# Mutating a nanobody against an N-alpha-acetyltransferase

The target is an N-alpha-acetyltransferase from unclassified Candidatus Methanoperedenaceae.

Target sequence: MEIEKEAFSEHNPYLYMQFYESNADTFLVASYRGNILGFVVGLQLSDLGKIFSISVRKGYRGMGIGGMLLESLIRIFHEMGLSGVCLEVRESNYRARRFYERHGFIQIGLRQNYYNDGENALLMGRIL

Starting nanobody: QVKLQESGGGLVQPGESLTLSCAVSVRISSFISAGWYRQAPGKQREMVASIFQPGIEIYLDSVKGRFTVSRDNTKNTVKLQMNSLKPEDTAIYYCNALHRRRGVIYDYWGQGTQVTVSS

Here is the predicted structure of the unmutated complex.
């Protein structure tokens, strides 16, 4: 099961390319013996880091790879001198919510009707 | 006291290769992760590649496919193979290692080695 499923770029490669060009230092890839197992995409928004997308390939979840990616990205945000890290997650995605809570994130807000299907997003944050 | 010592930096031409090595004064098999960061003049230090204890490698996307991180637990070394070097790879490269002891994560850094890719 994916930890985070709201990737913006799967069917819009132009937007993905813009994020990559603007945020190359905060795009990390996990690999094992040459095989890509997952990735995390970060953004800088003023003095905050934002976790835009994190994904671990099916069959490799539960091995701590998502945590390795997440904590590696958070370290980058800390080295950039940013004040905190934030993200949005579907209100119904209890697995992802618990994953972020285990990594020191707390709920800091709610955005109503954030997703295209009308679902709310929880805004979660962690101070650096 | 844990000490990390980098070697293998130097001046190269675009497209050439370098291997960086990091000697660790204690057994690296006990670390959560070990790897490499870099800092170019006027820029913040950024992660390049790390290898975690189960053999999972994490790379900055822009170096994936050109750089390979590895460790040799017998020689207590961490290596970064850097191929197809570009002027944008010019930086001081730092060895880094993370160790969890009694619930505390200890963060160790080397002094850095300069890599310069001529333009």
């Amino acid at each position: 099961m994916e930890i985070e499923k709201e990737a913006f770029s799967e069917h819009n490669p132009y937007l993905y390319m813009q994020f990559y060009e603007s945020n190359a230092d905060t795009f990390l890839v996990a690999s094992y013996r040459g095989n890509i197992l997952g990735f995390v995409v970060g953004l800088q928004l003023s003095d905050l880091g934002k976790i835009f997308s994190i994904s671990v390939r099916k069959g490799y979840r539960g091995m701590g790879i998502g945590g390795m990616l997440l904590e590696s990205l958070i370290r980058i945000f800390h080295e950039m001198g940013l004040s905190g890290v934030c993200l949005e997650v579907r209100e119904s995605n209890y697995r992802a919510r618990r994953f972020y809570e285990r990594h020191g994130f707390i709920q800091i807000g709610l955005r109503q009707n954030y997703y295209n299907d009308g679902e709310n997003a929880l805004l979660m944050g962690r101070i650096l | 006291q844990v000490k990390l010592q980098e070697s293998g930096g130097g001046l190269v031409q675009p497209g050439e290769s370098l291997t960086l090595s990091c000697a660790v004064s204690v057994r690296i098999s006990s670390f959560i992760s070990a790897g490499w960061y870099r800092q170019a003049p006027g820029k913040q230090r950024e992660m390049v590649a790390s290898i975690f204890q189960p053999g999972i490698e994490i790379y900055l996307d822009s170096v994936k496919g050109r750089f390979t991180v590895s460790r040799d637990n017998t020689k207590n070394t961490v290596k970064l193979q850097m191929n197809s070097l570009k002027p944008e790879d010019t930086a001081i490269y730092y060895c880094n290692a993370l160790h969890r002891r009694r619930g505390v994560i200890y963060d160790y850094w080397g002094q850095g080695t300069q890599v310069t890719v001529s333009s």

All structures and mutation effects here are computed predictions, not measurements.

## 1. I58->L and Y59->N

The starting nanobody is our reference, and both mutations fall in its CDR2 (numbering is sequential along each chain). I58 sits against the target's L28, A30, M68 and L69. Y59 hydrogen-bonds backbone to backbone with target V29 and leans on S31.

If I had to sum up the prediction for this pair, it would be "much worse". The nanobody no longer has a reliable placement, so the reference stays. Leucine may fit the hydrophobic patch poorly, or asparagine may undermine the pairing with the target's strand, but we cannot separate the two.

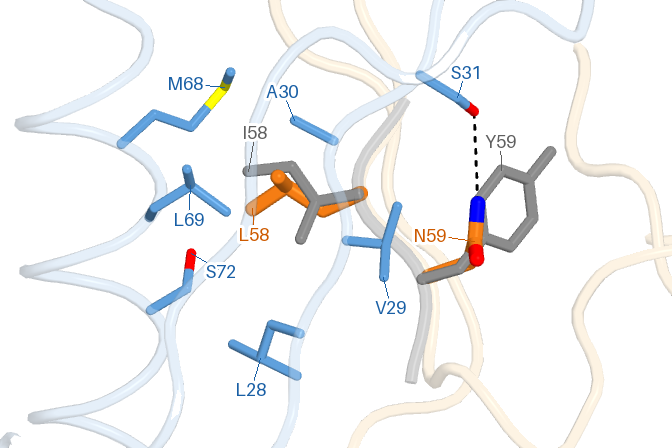
I58->L and Y59->N near target L28, V29, A30, S31, M68 and L69, with old side chains gray, new ones orange and target residues blue. These views use one predicted model apiece and draw its polar contacts as dashes; only those that persist from model to model count as bonds in the text.

## 2. F52->Y and I56->A

In CDR2, F52 rests on the target's helical M68, while I56 fits among target Y32, I65 and M68.

With these mutations, the modelled complex seems far more loosely bound, and neither is kept. Its geometry is too uncertain to read contacts from. Alanine would remove much of the hydrophobic bulk at 56, a plausible cost, though this mutant alone cannot clear the tyrosine.

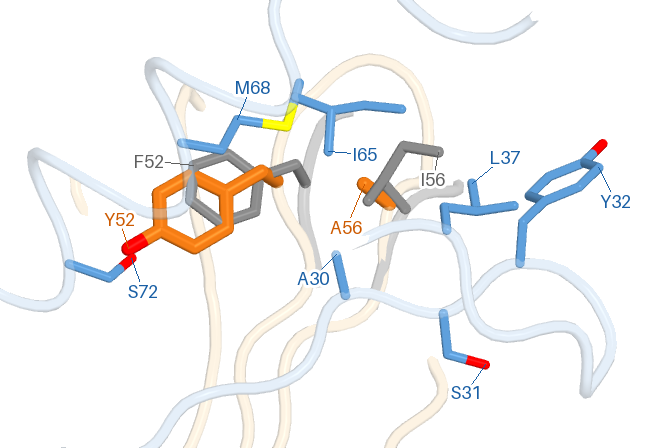
F52->Y and I56->A beside target Y32, I65, M68 and S72.

## 3. F52->Y

Now the tyrosine comes alone, adding a hydroxyl to the CDR2 ring that lies on target M68.

The F52->Y mutant is predicted to bring no real gain or loss, and the reference is unchanged. The ring holds its M68 contact and the hydroxyl hydrogen-bonds to target S72, perhaps only repaying the cost of taking it out of water. This points to I56->A as the likely trouble in mutant 2.

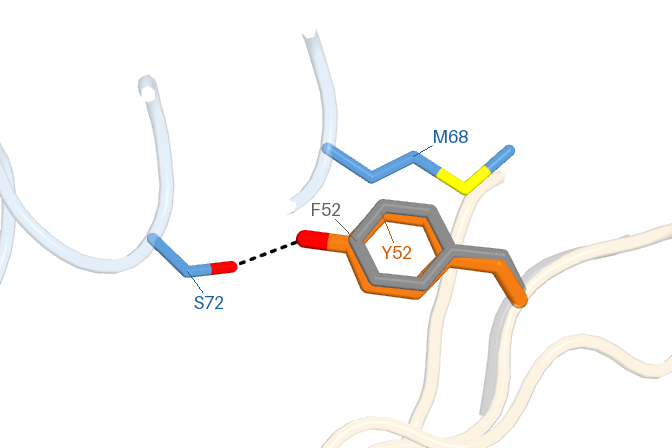
F52->Y with target M68 and S72.

## 4. G55->L and I56->Y

Binder G55 only grazes target S31 and Y32, whereas its neighbour I56 is nestled against Y32, I65 and M68. Both positions become bulkier.

If this pair is introduced, binding is expected to weaken sharply, so we leave it behind. No dependable arrangement of the complex emerges. The loop may need glycine's backbone freedom, tyrosine may crowd the space isoleucine fills, or both.

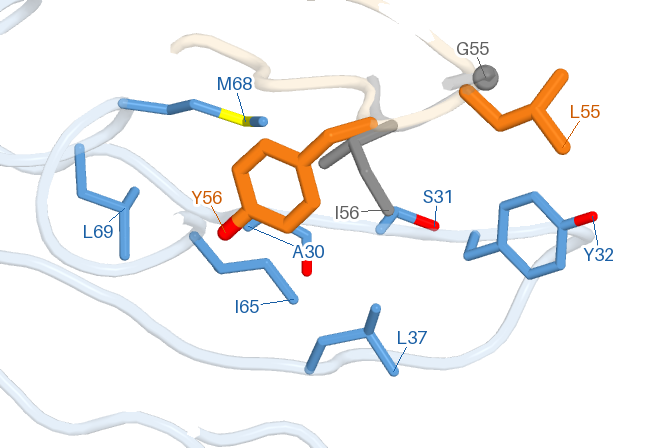
G55->L and I56->Y near target S31, Y32, I65 and M68.

## 5. I58->V and L98->F

Valine trims a carbon from binder I58, which contacts target L28, A30, M68 and L69. Over in CDR3, phenylalanine replaces a leucine lying against target R75.

In short, predicted binding is far worse, and the pair is discarded. The nanobody's position is unresolved. A shorter side chain at 58 could leave a gap between the target's strand and helix, but that is a guess with two mutations in play.

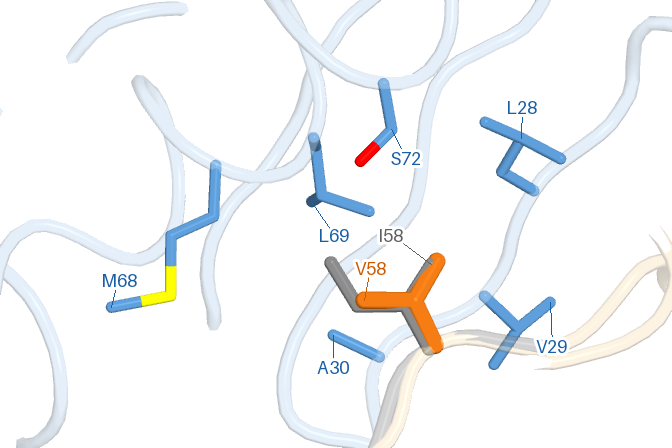
I58->V among target L28, A30, M68 and L69.

## 6. E57->F

E57, in CDR2, pairs its backbone with that of target S31. The mutation trades its carboxylate for an aromatic ring.

With E57->F, the predicted complex looks much looser, with no trustworthy binding mode, so E57 stays. Phenylalanine could in principle make the same backbone bond, and the contacts do not explain the loss. Evidently a backbone contact is no guarantee that the side chain is free to vary.

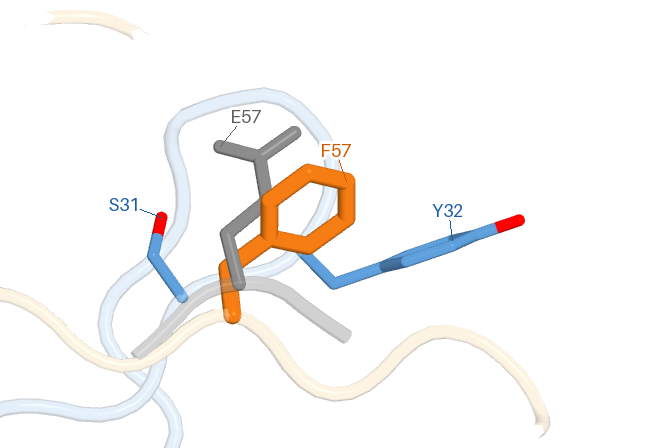
E57->F beside target S31 and Y32.

## 7. E57->S and Y59->I

Both CDR2 residues run along the target's strand, E57 bonding through its backbone to S31 and Y59 to V29. Y59 also lies against S31.

This mutant is one to drop: it is computed to bind far worse and cannot be placed with any certainty. Isoleucine generally suits strands, so the cause may instead be the missing tyrosine ring or, again, the missing glutamate.

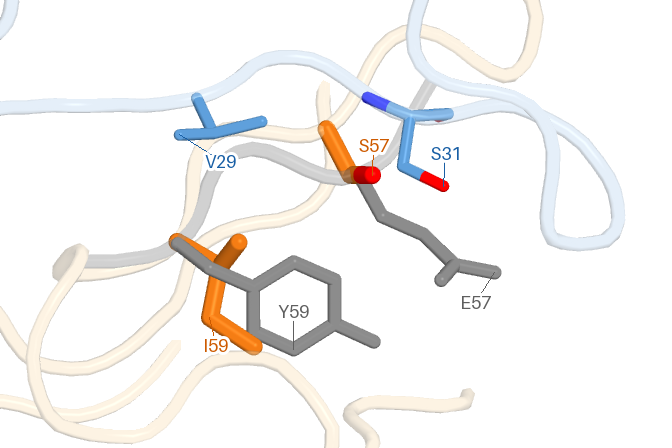
E57->S and Y59->I with target V29 and S31.

## 8. I32->V

Binder I32 is in CDR1 and has no persistent contact with the target. Valine keeps its branched shape with one carbon fewer.

If I32->V goes in, predicted binding stays about the same, and the reference keeps isoleucine. Valine does not engage the target either, which probably explains why so conservative a change passes unnoticed.

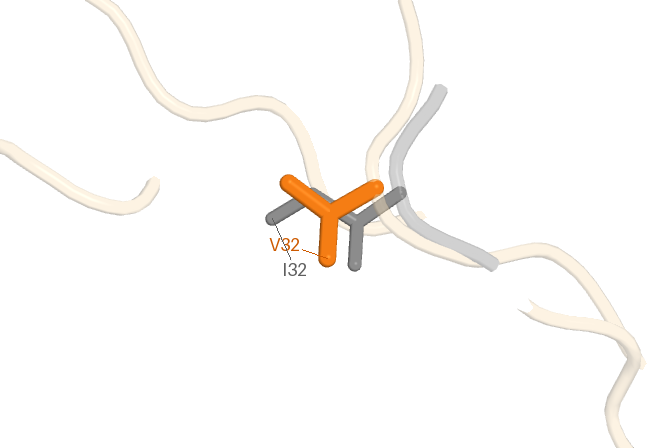
I32->V in the binder, with no target residue near enough to draw.

## 9. I56->F

This mutation keeps binder position 56 hydrophobic but puts a flat ring where isoleucine meets target Y32, I65 and M68.

My summary of the prediction for I56->F is "far worse". The complex loses its defined arrangement, and I56 stays. Alanine and tyrosine here also appeared in poor mutants, so I infer that the site selects for size and shape as well as hydrophobicity.

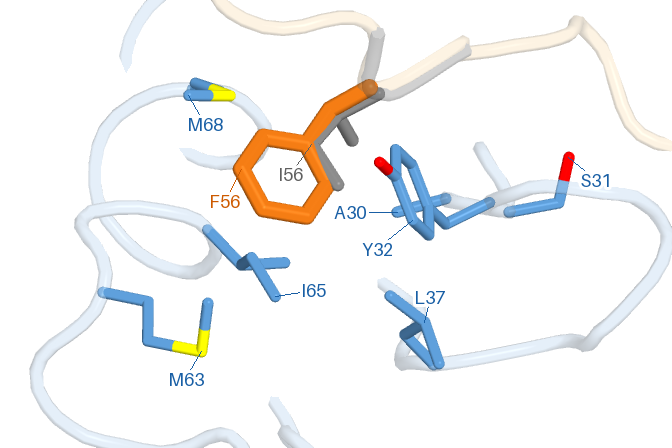
I56->F surrounded by target Y32, L37, M63, I65 and M68.

## 10. F52->L

Here a ring gives way to an aliphatic side chain, at the CDR2 position that rests on target M68.

With F52->L, the partners seem much more weakly held in the model, which settles on no clear orientation. We pass on leucine. Since tyrosine is tolerated, the likely requirement is an aromatic face, a good partner for methionine's polarizable sulfur.

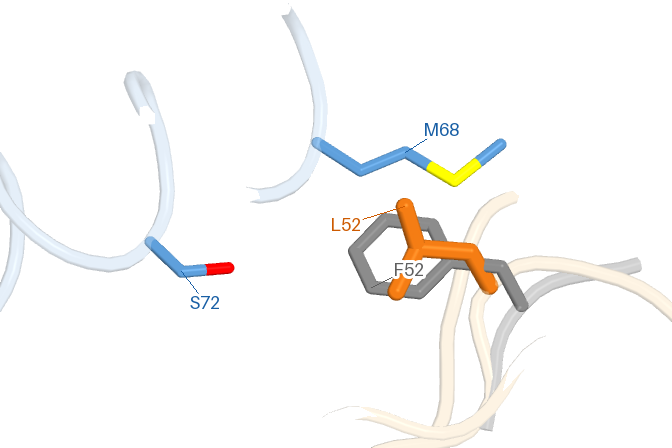
F52->L next to target M68 and S72.

## 11. L98->F

The CDR3 mutation from mutant 5 now appears by itself. The original leucine touches R75 on the target's helix.

L98->F is a keeper, predicted to bind better, and it becomes the reference. F98 reaches target E71 as well as R75, and binder R100 gains a salt bridge to E71. The broader ring probably covers the aliphatic stems of these charged residues and may help position the loop. In hindsight, I58->V is the likely liability in mutant 5.

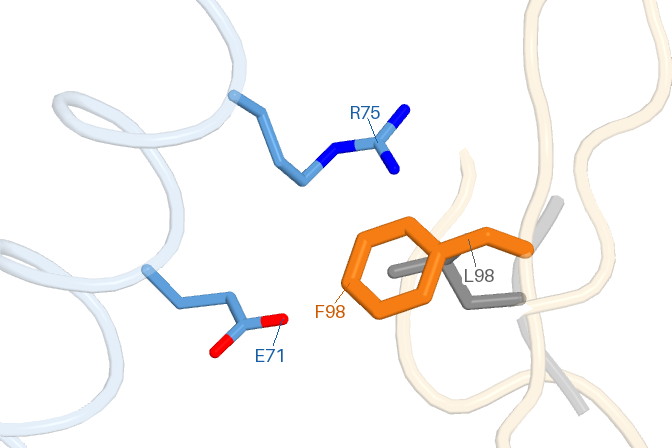
L98->F with target E71 and R75.

## 12. F52->Y

With F98 in place, the hydroxyl is again added to binder F52, which still lies on target M68.

If F52->Y is made in this background, binding is expected to change little, so the reference retains F52. As before, tyrosine keeps M68 and hydrogen-bonds to target S72. An extra hydrogen bond need not be a net benefit.

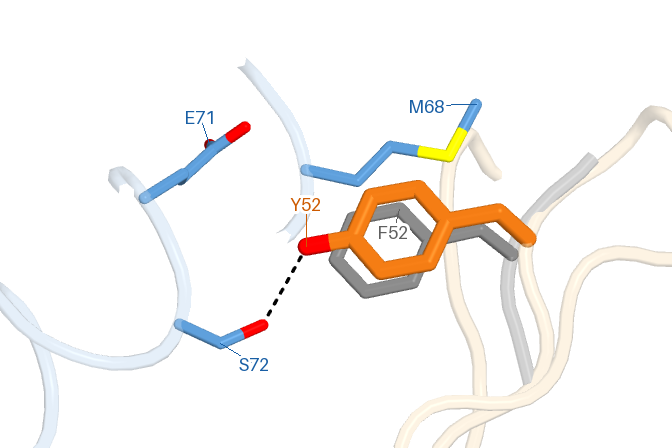
F52->Y alongside target M68, E71 and S72.

## 13. F52->Y and G55->R

The same change over target M68 is now joined by arginine at binder G55, which just brushes target S31 and Y32.

Put briefly, the predicted result is much worse, with no credible docking geometry, and neither mutation is retained. Tyrosine alone is neutral, so suspicion falls on arginine. Position 55 may lack room for a side chain, or need a backbone conformation that favors glycine.

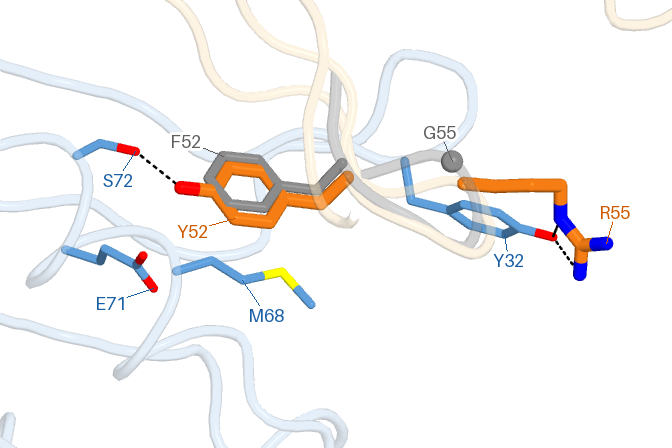
F52->Y and G55->R near target Y32, M68, E71 and S72.

## 14. P54->G and R100->E

P54 in CDR2 touches target M68, and R100 in CDR3 forms the salt bridge to target E71.

With both mutated, the computed complex seems far less tightly bound, and the reference stands. The binding mode is too doubtful to inspect. Glutamate at 100 could repel E71, while glycine at 54 could slacken the loop and give up packing; either might be responsible.

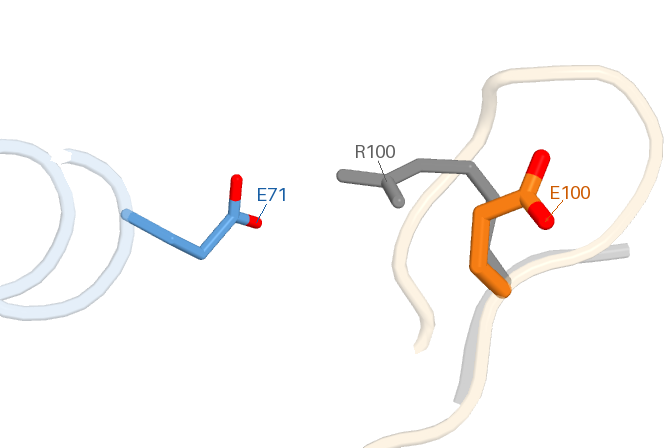
R100->E with target E71.

## 15. G55->D

Binder G55, at the fringe of target S31 and Y32, now takes a short acidic side chain.

The G55->D mutant is a drop, with far weaker predicted binding. This time the structure can be read: aspartate still only skims S31 and Y32, but the bridge from binder R100 to target E71 is gone. Mutants with hydrophobic, positive and negative residues at 55 all fare badly, suggesting that glycine supports a loop shape on which other contacts depend.

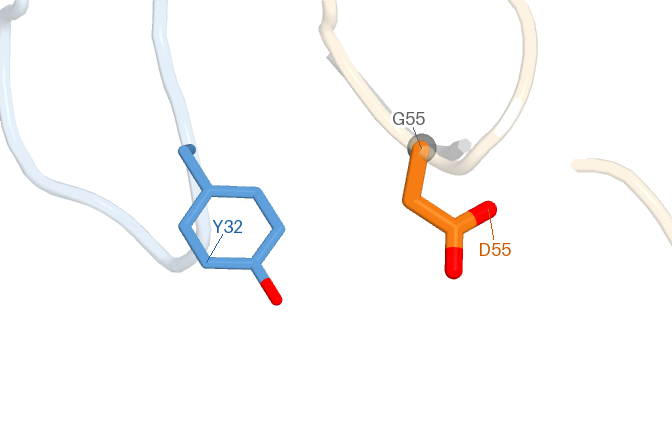
G55->D beside target Y32.

## 16. F52->Y and P54->E

Both CDR2 residues contact target M68. One gains a hydroxyl, and the other exchanges a rigid ring for a flexible, charged side chain.

If these go in together, binding is predicted to improve, and this mutant becomes the reference. Y52 and E54 both remain on M68, and the tyrosine now hydrogen-bonds to target E71 instead of S72. Since F52->Y alone is neutral, P54->E seems necessary for the gain, either by itself or in partnership. Perhaps releasing the proline lets the loop adjust while glutamate's methylenes preserve the packing.

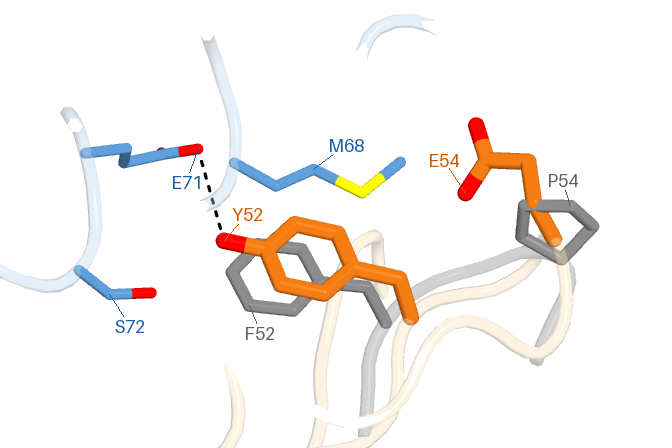
F52->Y and P54->E with target M68, E71 and S72.

## 17. I32->V and V104->R

Neither I32 in CDR1 nor V104 in CDR3 makes lasting contact with the target. The first shrinks a little, and the second becomes long and positive.

In a word, the prediction is "better", and both mutations are carried forward. Neither new residue holds on to the target, so the contacts offer no explanation. The earlier neutrality of I32->V hints at arginine, perhaps acting through loop conformation or longer-range electrostatics, but that comparison used a different background.

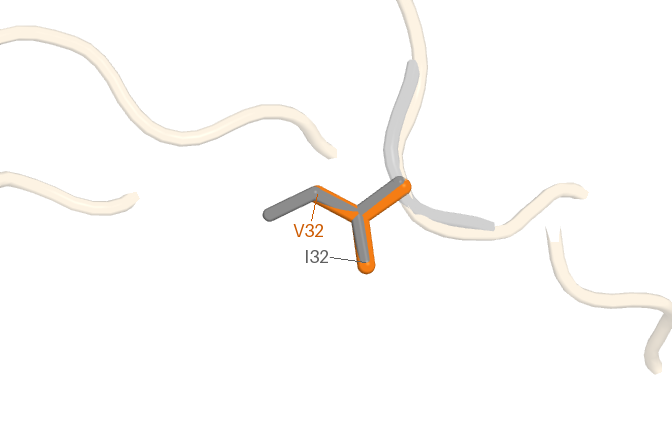
I32->V in the binder, with no target residue within drawing range.

## The resulting design and what the target wants

Mutant 17 is the best overall. It carries I32->V, F52->Y, P54->E, L98->F and V104->R, and is predicted to bind far better than the start, with a confidently modelled interface.

Final sequence: QVKLQESGGGLVQPGESLTLSCAVSVRISSFVSAGWYRQAPGKQREMVASIYQEGIEIYLDSVKGRFTVSRDNTKNTVKLQMNSLKPEDTAIYYCNAFHRRRGRIYDYWGQGTQVTVSS

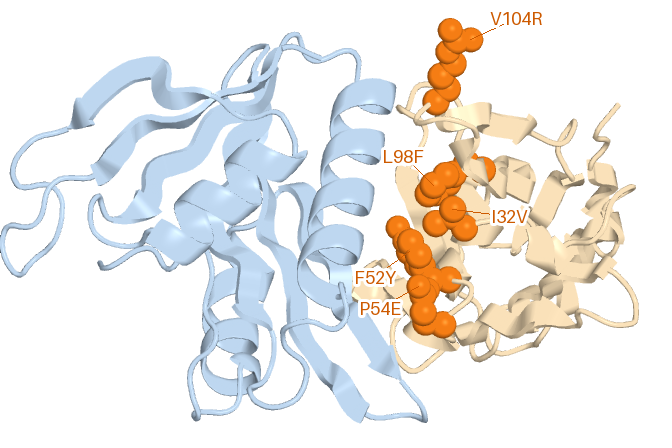
The whole final complex, with the target pale blue, the binder pale orange and side chains that differ from the start as orange spheres.

The predictions favor a binder that pairs with the target's strand and covers the neighbouring helix. Binder E57, Y59 and D61 bond through their backbones to target S31, V29 and F27, while I56 and I58 fill the hydrophobic surface between strand and helix. Both isoleucines are best kept, along with G55 and E57. Y59 is also worth preserving, though it is only ever changed in pairs.

Over target M68, the models prefer an aromatic residue at binder position 52, and do best with tyrosine there and glutamate at 54. Further along the helix they favor phenylalanine at 98 against target E71 and R75, amid complementary charges: binder R100 with E71, D107 with R75, and R45 with E79. None of those salt bridges is tested in isolation, and the framework packing by binder Q44, M47, K64 and W109 is untested. V32 and R104 help as a pair without steady target contact.

The changes the predictions argue against are adding a side chain at 55, resizing 56 or 58, putting phenylalanine at 57, removing the ring at 52 and, less certainly, placing an acid at 100 opposite target E71.